Substitutions in a nanobody against a Nocardiopsaceae acyl carrier protein

The target is the acyl carrier protein from Nocardiopsaceae, a small helical protein of the family that carries growing acyl chains during biosynthesis. The sequence used may be one domain of a longer protein. The binder is a nanobody of 119 residues. All structures and binding outcomes on this page were computed by a structure prediction model, not measured, so whether any of these designs really binds is unknown.

Target sequence: MSQSTADQIDDVRNWILARNPERESLDNSEDLVENRLVDSLSFVEFIFTIEQASGKEIPMDDLNLDDLRTLGSIEKAYFTDSRRS

Starting binder sequence, the first parent: QVQLQESGGGLVQAGGSLRLSCAASGIDLSVFYVAWYRQTPGKQRERIAIIFLSGPIYYVDSVKGRFTISRDDAKNTMYLQMNSLIPEDTAVYYCNLLRFEDLKLKNFWGRGTQVTVSS

Backbone model:
Amino acid sequence: MSQSTADQIDDVRNWILARNPERESLDNSEDLVENRLVDSLSFVEFIFTIEQASGKEIPMDDLNLDDLRTLGSIEKAYFTDSRRS
Amino acid sequence: QVQLQESGGGLVQAGGSLRLSCAASGIDLSVFYVAWYRQTPGKQRERIAIIFLSGPIYYVDSVKGRFTISRDDAKNTMYLQMNSLIPEDTAVYYCNLLRFEDLKLKNFWGRGTQVTVSS
């Protein structure tokens, strides 16, 4: 099945919004960690959500936290074929 | 000193059942995500089941309906009940604890237990 990249990242956005019920929206440039939109207790669920939405396994032993700080960086790192290097 | 001790593996005929156990010491299991992985020769390790801290449980399609992951926090132990086993389930099974702490993922693995399913 083929999905657009924008549709796939919305699964991650919606997961974050569901956990932050006072928010109505989430910009792709907002820092998820500094704004406490994802915390230490939910972090593994967050990674799993990205894996399920992208169809790509994320190597937990070699994780780059900078790739995970915004929806924009997540999309670049995990949701595009042209971001290989 | 964290130790994970796996048990319950062995040889079983197709259609049979096994229950794997993984006892933890040196840590409190209740604050970790708990998972089972398996690895066949020449292939990468595969996550087959996980319990999230919030409670939901996920299984890969190949084991859904046949395998059940559980944990007993009072005994500091996690389990994998494996029913209706098939030869394709033959693998080394690893328990895994995962937690995000101090800006790092903390990952603890058991040494593995062999499960062999004969036809």
């Amino acid at each position: 099945m083929s999905q657009s990249t924008a549709d796939q990242i919305d699964d991650v956005r919606n997961w974050i919004l569901a956990r932050n019920p006072e928010r109505e929206s989430l910009d792709n440039s907002e820092d998820l960690v500094e704004n406490r939109l994802v915390d230490s207790l939910s972090f593994v669920e967050f990674i799993f959500t990205i894996e399920q939405a992208s169809g790509k396994e994320i190597p937990m032993d070699d994780l780059n936290l900078d790739d995970l700080r915004t929806l924009g960086s997540i999309e670049k790192a995990y949701f595009t074929d042209s971001r290989r290097s | 000193q964290v130790q994970l001790q796996e048990s319950g593996g062995g040889l079983v005929q197709a259609g049979g059942s096994l229950r794997l156990s993984c006892a933890a010491s040196g840590i409190d299991l209740s604050v970790f995500y708990v998972a089972w992985y398996r690895q066949t020769p020449g292939k990468q390790r595969e996550r087959i089941a996980i319990i999230f801290l919030s409670g939901p449980i996920y299984y890969v399609d190949s084991v859904k309906g046949r395998f059940t992951i559980s944990r007993d926090d009072a005994k500091n132990t996690m389990y994998l009940q494996m029913n209706s086993l098939i030869p394709e389930d033959t693998a080394v099974y690893y328990c895994n604890l995962l937690r995000f702490e101090d800006l790092k993922l903390k990952n603890f693995w058991g040494r593995g237990t062999q499960v062999t399913v004969s036809s």

Binder residues are numbered sequentially along this chain, not by an antibody scheme.

The site is a greasy patch with a polar, mostly acidic rim. Target helices supply L41, F43, V44, F48 and L65, and loops add M60 and L63. Around them lie S40, E45, E51, Q52, D61 and R19. In the starting model, binder F52 and Y58 (CDR2) packed against target F48, while F100 (CDR3) sat against S40, F43 and L65. Binder L105 covered M60 and L63, and framework R47 formed a salt bridge with E51.

Step 1. Once F to R at position 52, S to G at position 54 and F to T at position 100 are introduced, the interaction between this binder and the target is predicted to persist about unaltered. The parent was kept. F52 had packed against target E45 and F48; R52 stayed by E45 and formed a salt bridge with it. G54 lost the hydrogen bond S54 had made to E45. T100 kept S40 and F43 but not L65, and bonded to the S40 backbone. The new charge pairing may have offset the lost contacts.

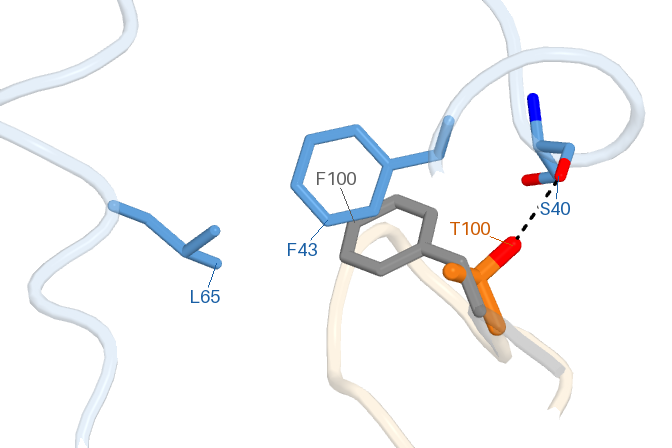
F to T at position 100 of the binder, near target S40, F43 and L65; old side chain gray, new one orange, target residues blue. Each close-up shows one of several predicted models, with close polar atoms joined by dashes; a bond that most other predictions lack is treated as absent in the text.

Step 2. CDR1 substitution Y to D at position 33 and CDR3 substitution L to I at position 105 in the binder — predicted to strengthen binding to the target by a large margin. This design became the parent. Y33 had packed against target V44 and hydrogen-bonded to the backbone of L41; D33 kept only V44. I105 covered M60 and L63 just as L105 had. Elsewhere, F52 gained V44 and L103 gained L65. The contacts do not explain so large a gain, and the two substitutions were not separated.

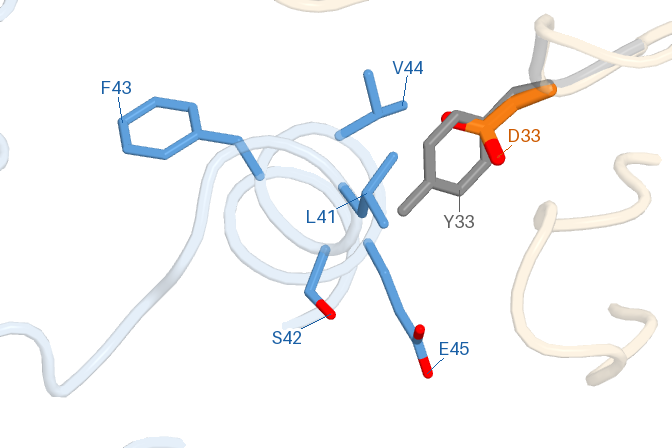
Y to D at position 33 of the binder, beside target L41, S42, F43, V44 and E45.

Step 3. Our model estimated that F to V at position 52, L to I at position 98 and L to F at position 103 greatly diminished binding. The parent was kept. In CDR2, V52 held target V44 but lost E45 and F48. In CDR3, I98 kept M60 and lost V44, while F103 left L65 for V33 and R69. Valine is smaller than phenylalanine and has no ring, which may account for the lost cover at position 52.

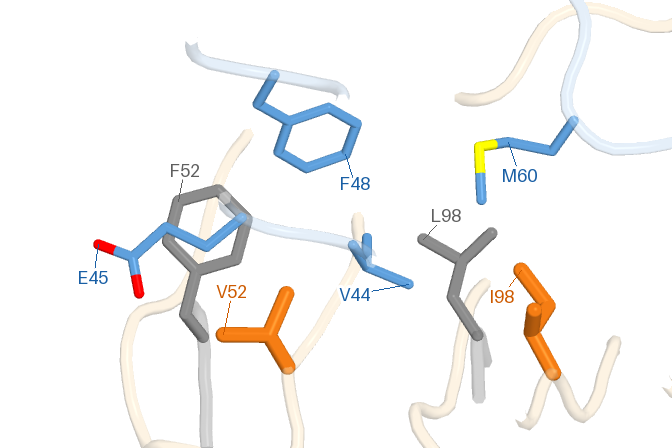
F to V at position 52 and L to I at position 98 of the binder, near target V44, E45, F48 and M60.

Step 4. Once F to L at position 100 and L to D at position 103 are introduced, the interaction between this binder and the target is predicted to weaken. The parent was kept. Both positions are in CDR3. L100 still packed against target S40 and F43 but no longer reached L65, which F100 had covered. D103 stayed against L65, as L103 had. A charged side chain is probably a poor partner for leucine, though the loss cannot be assigned to either change.

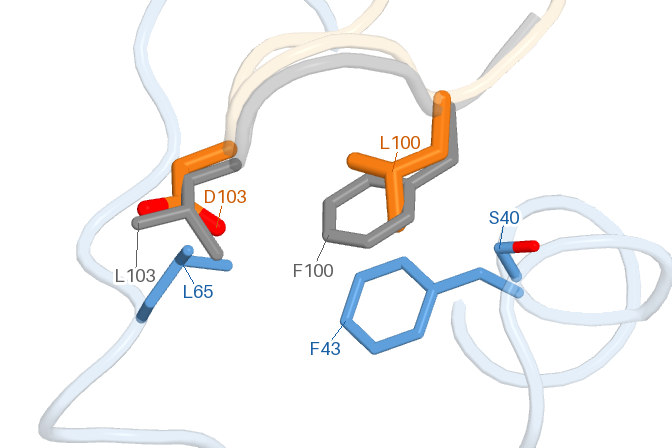
F to L at position 100 and L to D at position 103 of the binder, near target S40, F43 and L65.

Step 5. CDR2 substitutions F to L at position 52 and Y to Q at position 58, with CDR3 substitution I to T at position 105, in the binder — predicted to weaken binding to the target severely. The parent was kept. F52 had covered target V44, E45 and F48, Y58 had packed against F48 and hydrogen-bonded to Q52, and I105 had covered M60 and L63. The model found no placement of the variant it could trust, so there are no new contacts to compare. All three changes removed greasy or aromatic surface, which may be the common cause.

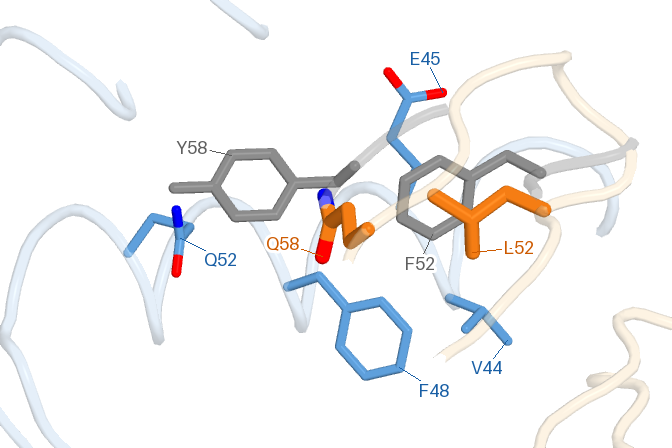
F to L at position 52 and Y to Q at position 58 of the binder, near target V44, E45, F48 and Q52.

Step 6. Our model estimated that Y to L at position 58 and F to W at position 100 diminished binding. The parent was kept. L58 made only faint contact with target F48 and Q52 and lost the hydrogen bond Y58 had made to Q52. W100 held the same S40, F43 and L65 as F100. The contacts therefore point to position 58, where leucine offers neither a ring nor a polar group, but the pair was not separated.

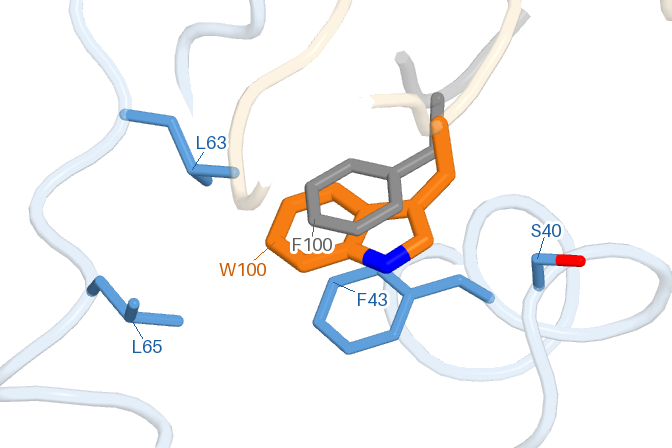
F to W at position 100 of the binder, near target S40, F43, L63 and L65.

Step 7. Once P to N at position 56, F to Q at position 100 and N to R at position 107 are introduced, the interaction between this binder and the target is predicted to persist about unaltered. The parent was kept. N56, in CDR2, hydrogen-bonded to target E45, which P56 had only grazed. In CDR3, Q100 lost L65, and R107 merely brushed M60 where N107 had bonded to D61. The new polar bond may have balanced these losses.

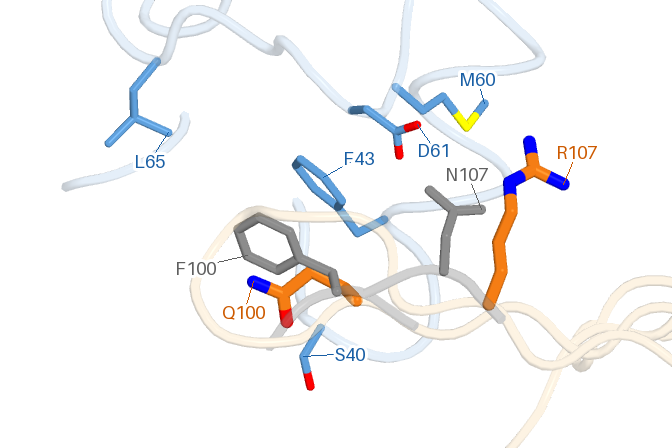
F to Q at position 100 and N to R at position 107 of the binder, near target S40, F43, M60, D61 and L65.

Step 8. CDR2 substitution I to V at position 50, with CDR3 substitutions I to V at position 105 and N to G at position 107, in the binder — predicted to leave binding to the target about as it was. The parent was kept. V50 packed against target F48, which I50 had touched lightly. V105 kept M60 but lost L63, and G107 gave up the hydrogen bond to D61. Valine is nearly as greasy as isoleucine, which may be why both swaps were tolerated.

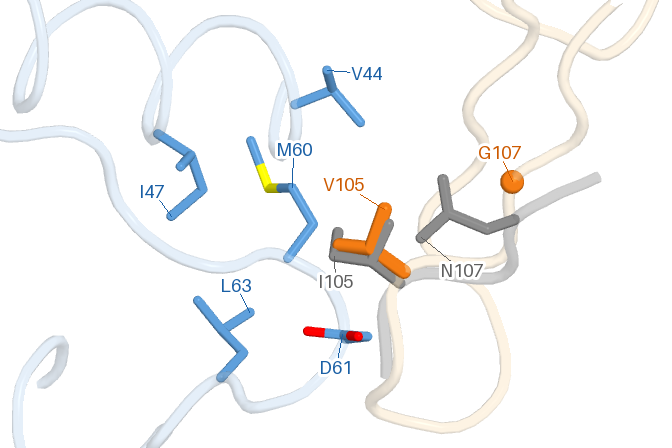
I to V at position 105 and N to G at position 107 of the binder, near target V44, I47, M60, D61 and L63.

Step 9. Our model estimated that P to H at position 56, Y to E at position 58 and F to S at position 100 diminished binding. The parent was kept. H56 grazed target E45 much as P56 had. E58 lost F48 and the hydrogen bond to Q52, leaving a slight touch on Q52. S100 kept S40 and F43 but not L65. Two aromatic side chains were lost together, a likely though unproven cause.

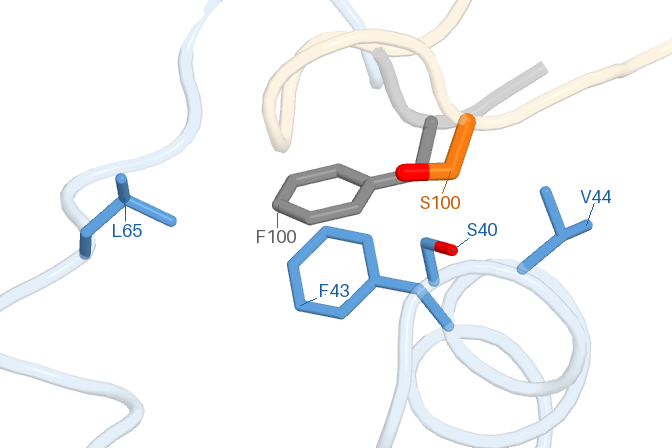
F to S at position 100 of the binder, near target S40, F43, V44 and L65.

Step 10. Once Y to H at position 58 and N to R at position 107 are introduced, the interaction between this binder and the target is predicted to strengthen. This design became the parent. H58 still packed against target F48 and hydrogen-bonded to Q52, as Y58 had. R107 replaced the hydrogen bond of N107 to D61 with a salt bridge. That pairing of opposite charges may have helped, but the two changes came together.

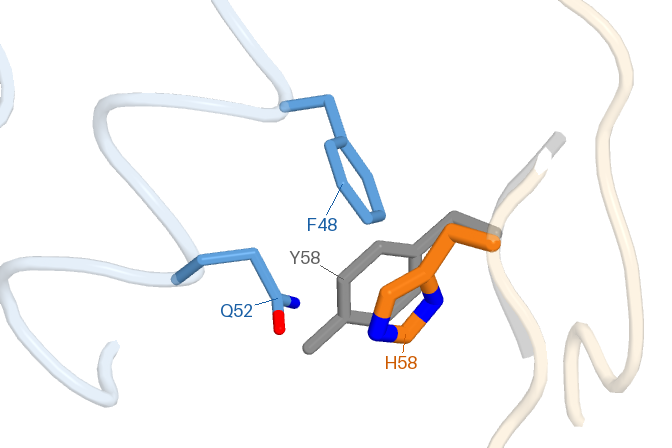
Y to H at position 58 of the binder, near target F48 and Q52.

Step 11. CDR2 substitution F to G at position 52 and CDR3 substitution R to T at position 107 in the binder — predicted to weaken binding to the target severely. The parent was kept. G52 was left with a slight touch on target V44, and T107 lost the salt bridge to D61. The whole binder shifted, and L98, F100 and L103 lost V44, S40 and L65 respectively. Glycine has no side chain to cover the greasy patch, which may have contributed.

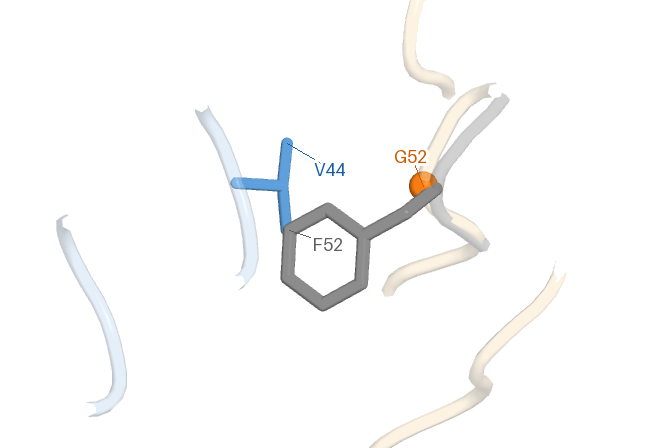
F to G at position 52 of the binder, near target V44, with the old binder laid onto the new pose.

Step 12. Our model estimated that F to L at position 52 and I to P at position 105 greatly diminished binding. The parent was kept. L52 packed against target V44 but lost E45 and F48, and P105 made no lasting contact where I105 had covered M60 and L63. F100 and L103 picked up other greasy neighbors, V44 for the first and V33 and F43 for the second. These evidently did not make up for the lost cover.

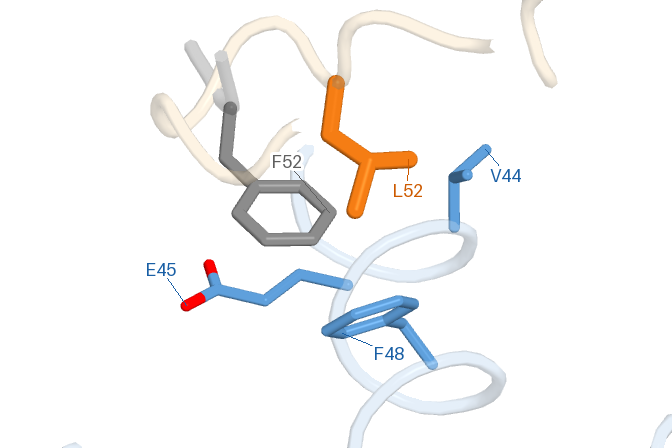
F to L at position 52 of the binder, near target V44, E45 and F48.

Step 13. Once P to G at position 56 and F to V at position 100 are introduced, the interaction between this binder and the target is predicted to weaken. The parent was kept. G56 lost the slight touch on target E45. V100 held only F43, giving up S40 and L65. Valine is much smaller than phenylalanine, which probably explains the thinner contact at position 100.

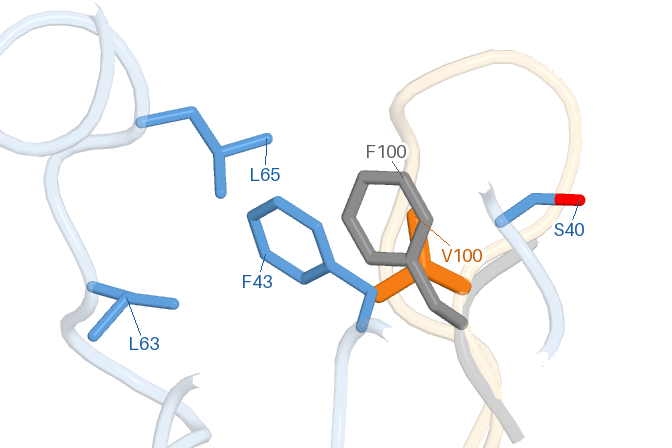
F to V at position 100 of the binder, near target S40, F43, L63 and L65.

Step 14. CDR2 substitutions I to H at position 50 and L to Y at position 53, with CDR3 substitution L to Y at position 98, in the binder — predicted to weaken binding to the target severely. The parent was kept. H50 moved its light touch from target F48 to V44. Y53 packed more firmly against L41 than L53 had, and Y98 kept V44. Contacts were largely preserved, so they do not explain the size of the loss.

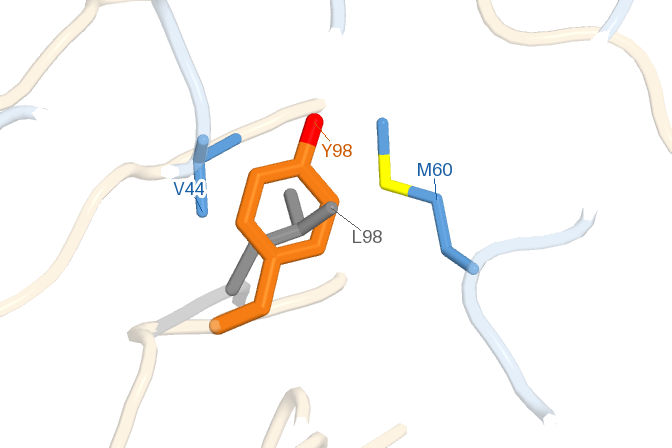
L to Y at position 98 of the binder, near target V44 and M60.

Step 15. Our model estimated that F to R at position 52, H to R at position 58 and I to L at position 105 greatly diminished binding. The parent was kept. F52 had covered target V44, E45 and F48, H58 had met F48 and Q52, and I105 had covered M60 and L63. The variant had no placement the model trusted, so its contacts cannot be read. Replacing two aromatic side chains with charged ones may have stripped cover from the greasy patch.

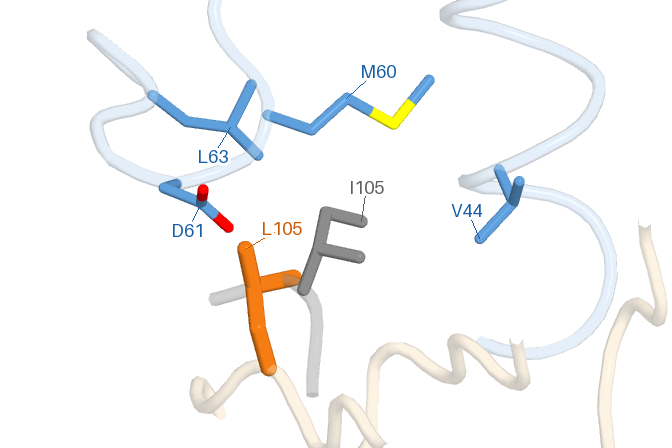
I to L at position 105 of the binder, near target V44, M60, D61 and L63, with the variant laid onto the earlier design's pose.

Step 16. Once P to S at position 56, L to S at position 103 and K to H at position 106 are introduced, the interaction between this binder and the target is predicted to strengthen. This design became the parent. S56 hydrogen-bonded to target E45, where P56 had only grazed it. S103 loosened the contact L103 had made with L65, and position 106 had no lasting contact before or after. The new bond at position 56 is the clearest candidate for the gain, but nothing isolated it.

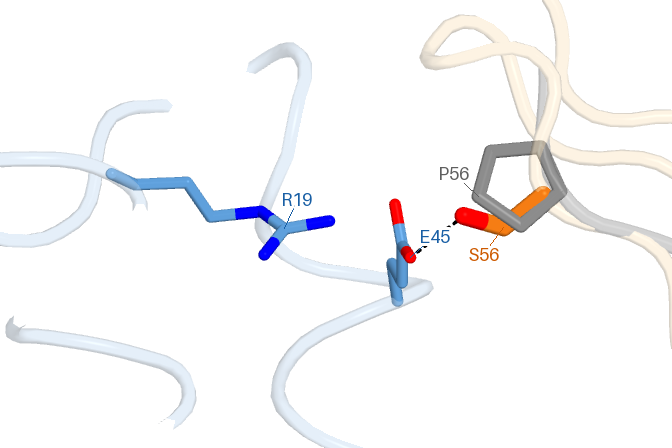
P to S at position 56 of the binder, near target R19 and E45.

Step 17. CDR1 substitution D to A at position 33 and CDR3 substitution S to T at position 103 in the binder — predicted to weaken binding to the target. The parent was kept. A33 only skimmed target V44, which D33 had packed against, while T103 sat more closely on L65 than S103 had. The loss at position 33 fits the outcome better than the gain at 103, though the two were not tested apart.

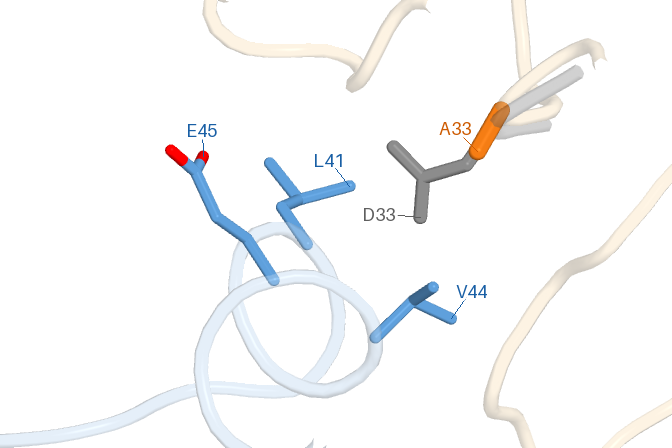
D to A at position 33 of the binder, near target L41, V44 and E45.

Step 18. Our model estimated that F to L at position 52 and S to P at position 103 greatly diminished binding. The parent was kept. L52 held target V44 and E45 but lost F48, and P103 touched L65 as lightly as S103 had. The binder shifted: F100 lost L63, and I105 exchanged M60 for F43. Leucine lacks the aromatic ring of phenylalanine, which may be why F48 was left uncovered.

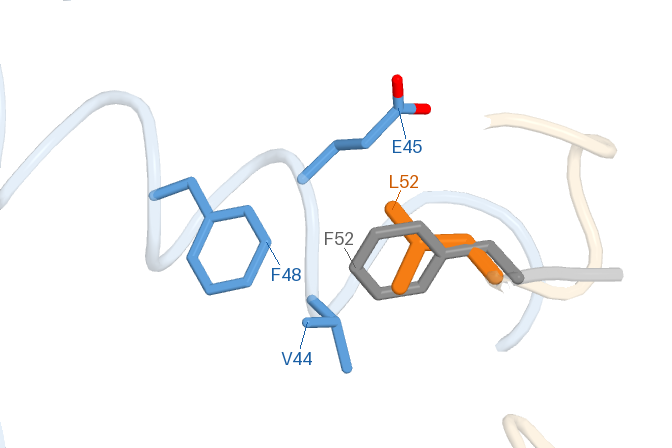
F to L at position 52 of the binder, near target V44, E45 and F48, with the old binder laid onto the new pose.

The overall best design was the one from step 16, predicted to bind far better than the starting design, with moderate confidence in its modelled interface.

Final binder sequence: QVQLQESGGGLVQAGGSLRLSCAASGIDLSVFDVAWYRQTPGKQRERIAIIFLSGSIHYVDSVKGRFTISRDDAKNTMYLQMNSLIPEDTAVYYCNLLRFEDSKIHRFWGRGTQVTVSS

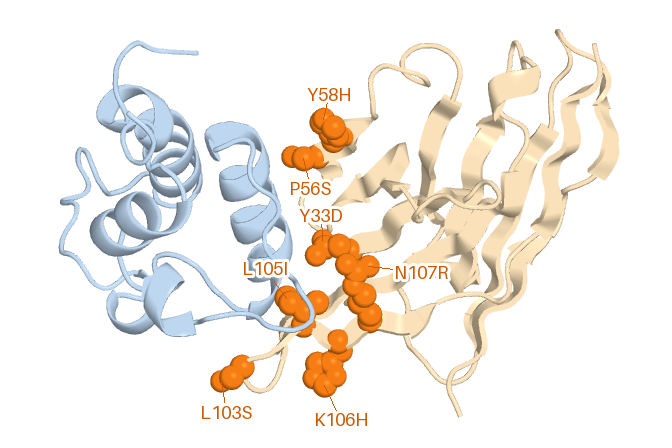
The whole final complex, target pale blue and binder pale orange, with the side chains that differ from the start shown as orange spheres.

What this target wants from a binder

The predictions favored a greasy, partly aromatic core with polar groups at its edge. Position 52 gave the most consistent signal. F52 covered target V44, E45 and F48, and designs with V, L or G there fell far behind, always alongside other changes. Arginine was tolerated once, in the starting design, and failed badly in a later combination.

Position 58 favored a ring that can also hydrogen-bond to Q52: Y served and H was in an improved design, while Q, L, E and R all appeared in weaker ones. At position 100, F covered S40, F43 and L65, and no replacement improved on it. T and Q held level in combinations; L, W, S and V came with losses. Position 105 favored a greasy side chain over M60 and L63. I was kept and V was tolerated, while T, P and L appeared only in far weaker combinations.

At the rim, a small polar residue at position 56 can reach E45. S came with a gain and N with no change, while H and G came with losses. D33 was favored over Y and A, for reasons the contacts leave unclear. R107 arrived with a gain and a salt bridge to D61, but that bridge is not among the final model's main contacts. S103 came with a gain despite its light contact, and F, D, T and P there brought none. R47, never varied, kept its salt bridge to E51 in the final model.

The predictions therefore advise against trimming F52, removing the ring at position 58, or putting polar residues or proline at position 105. Because substitutions were nearly always combined, the advice on single positions remains tentative.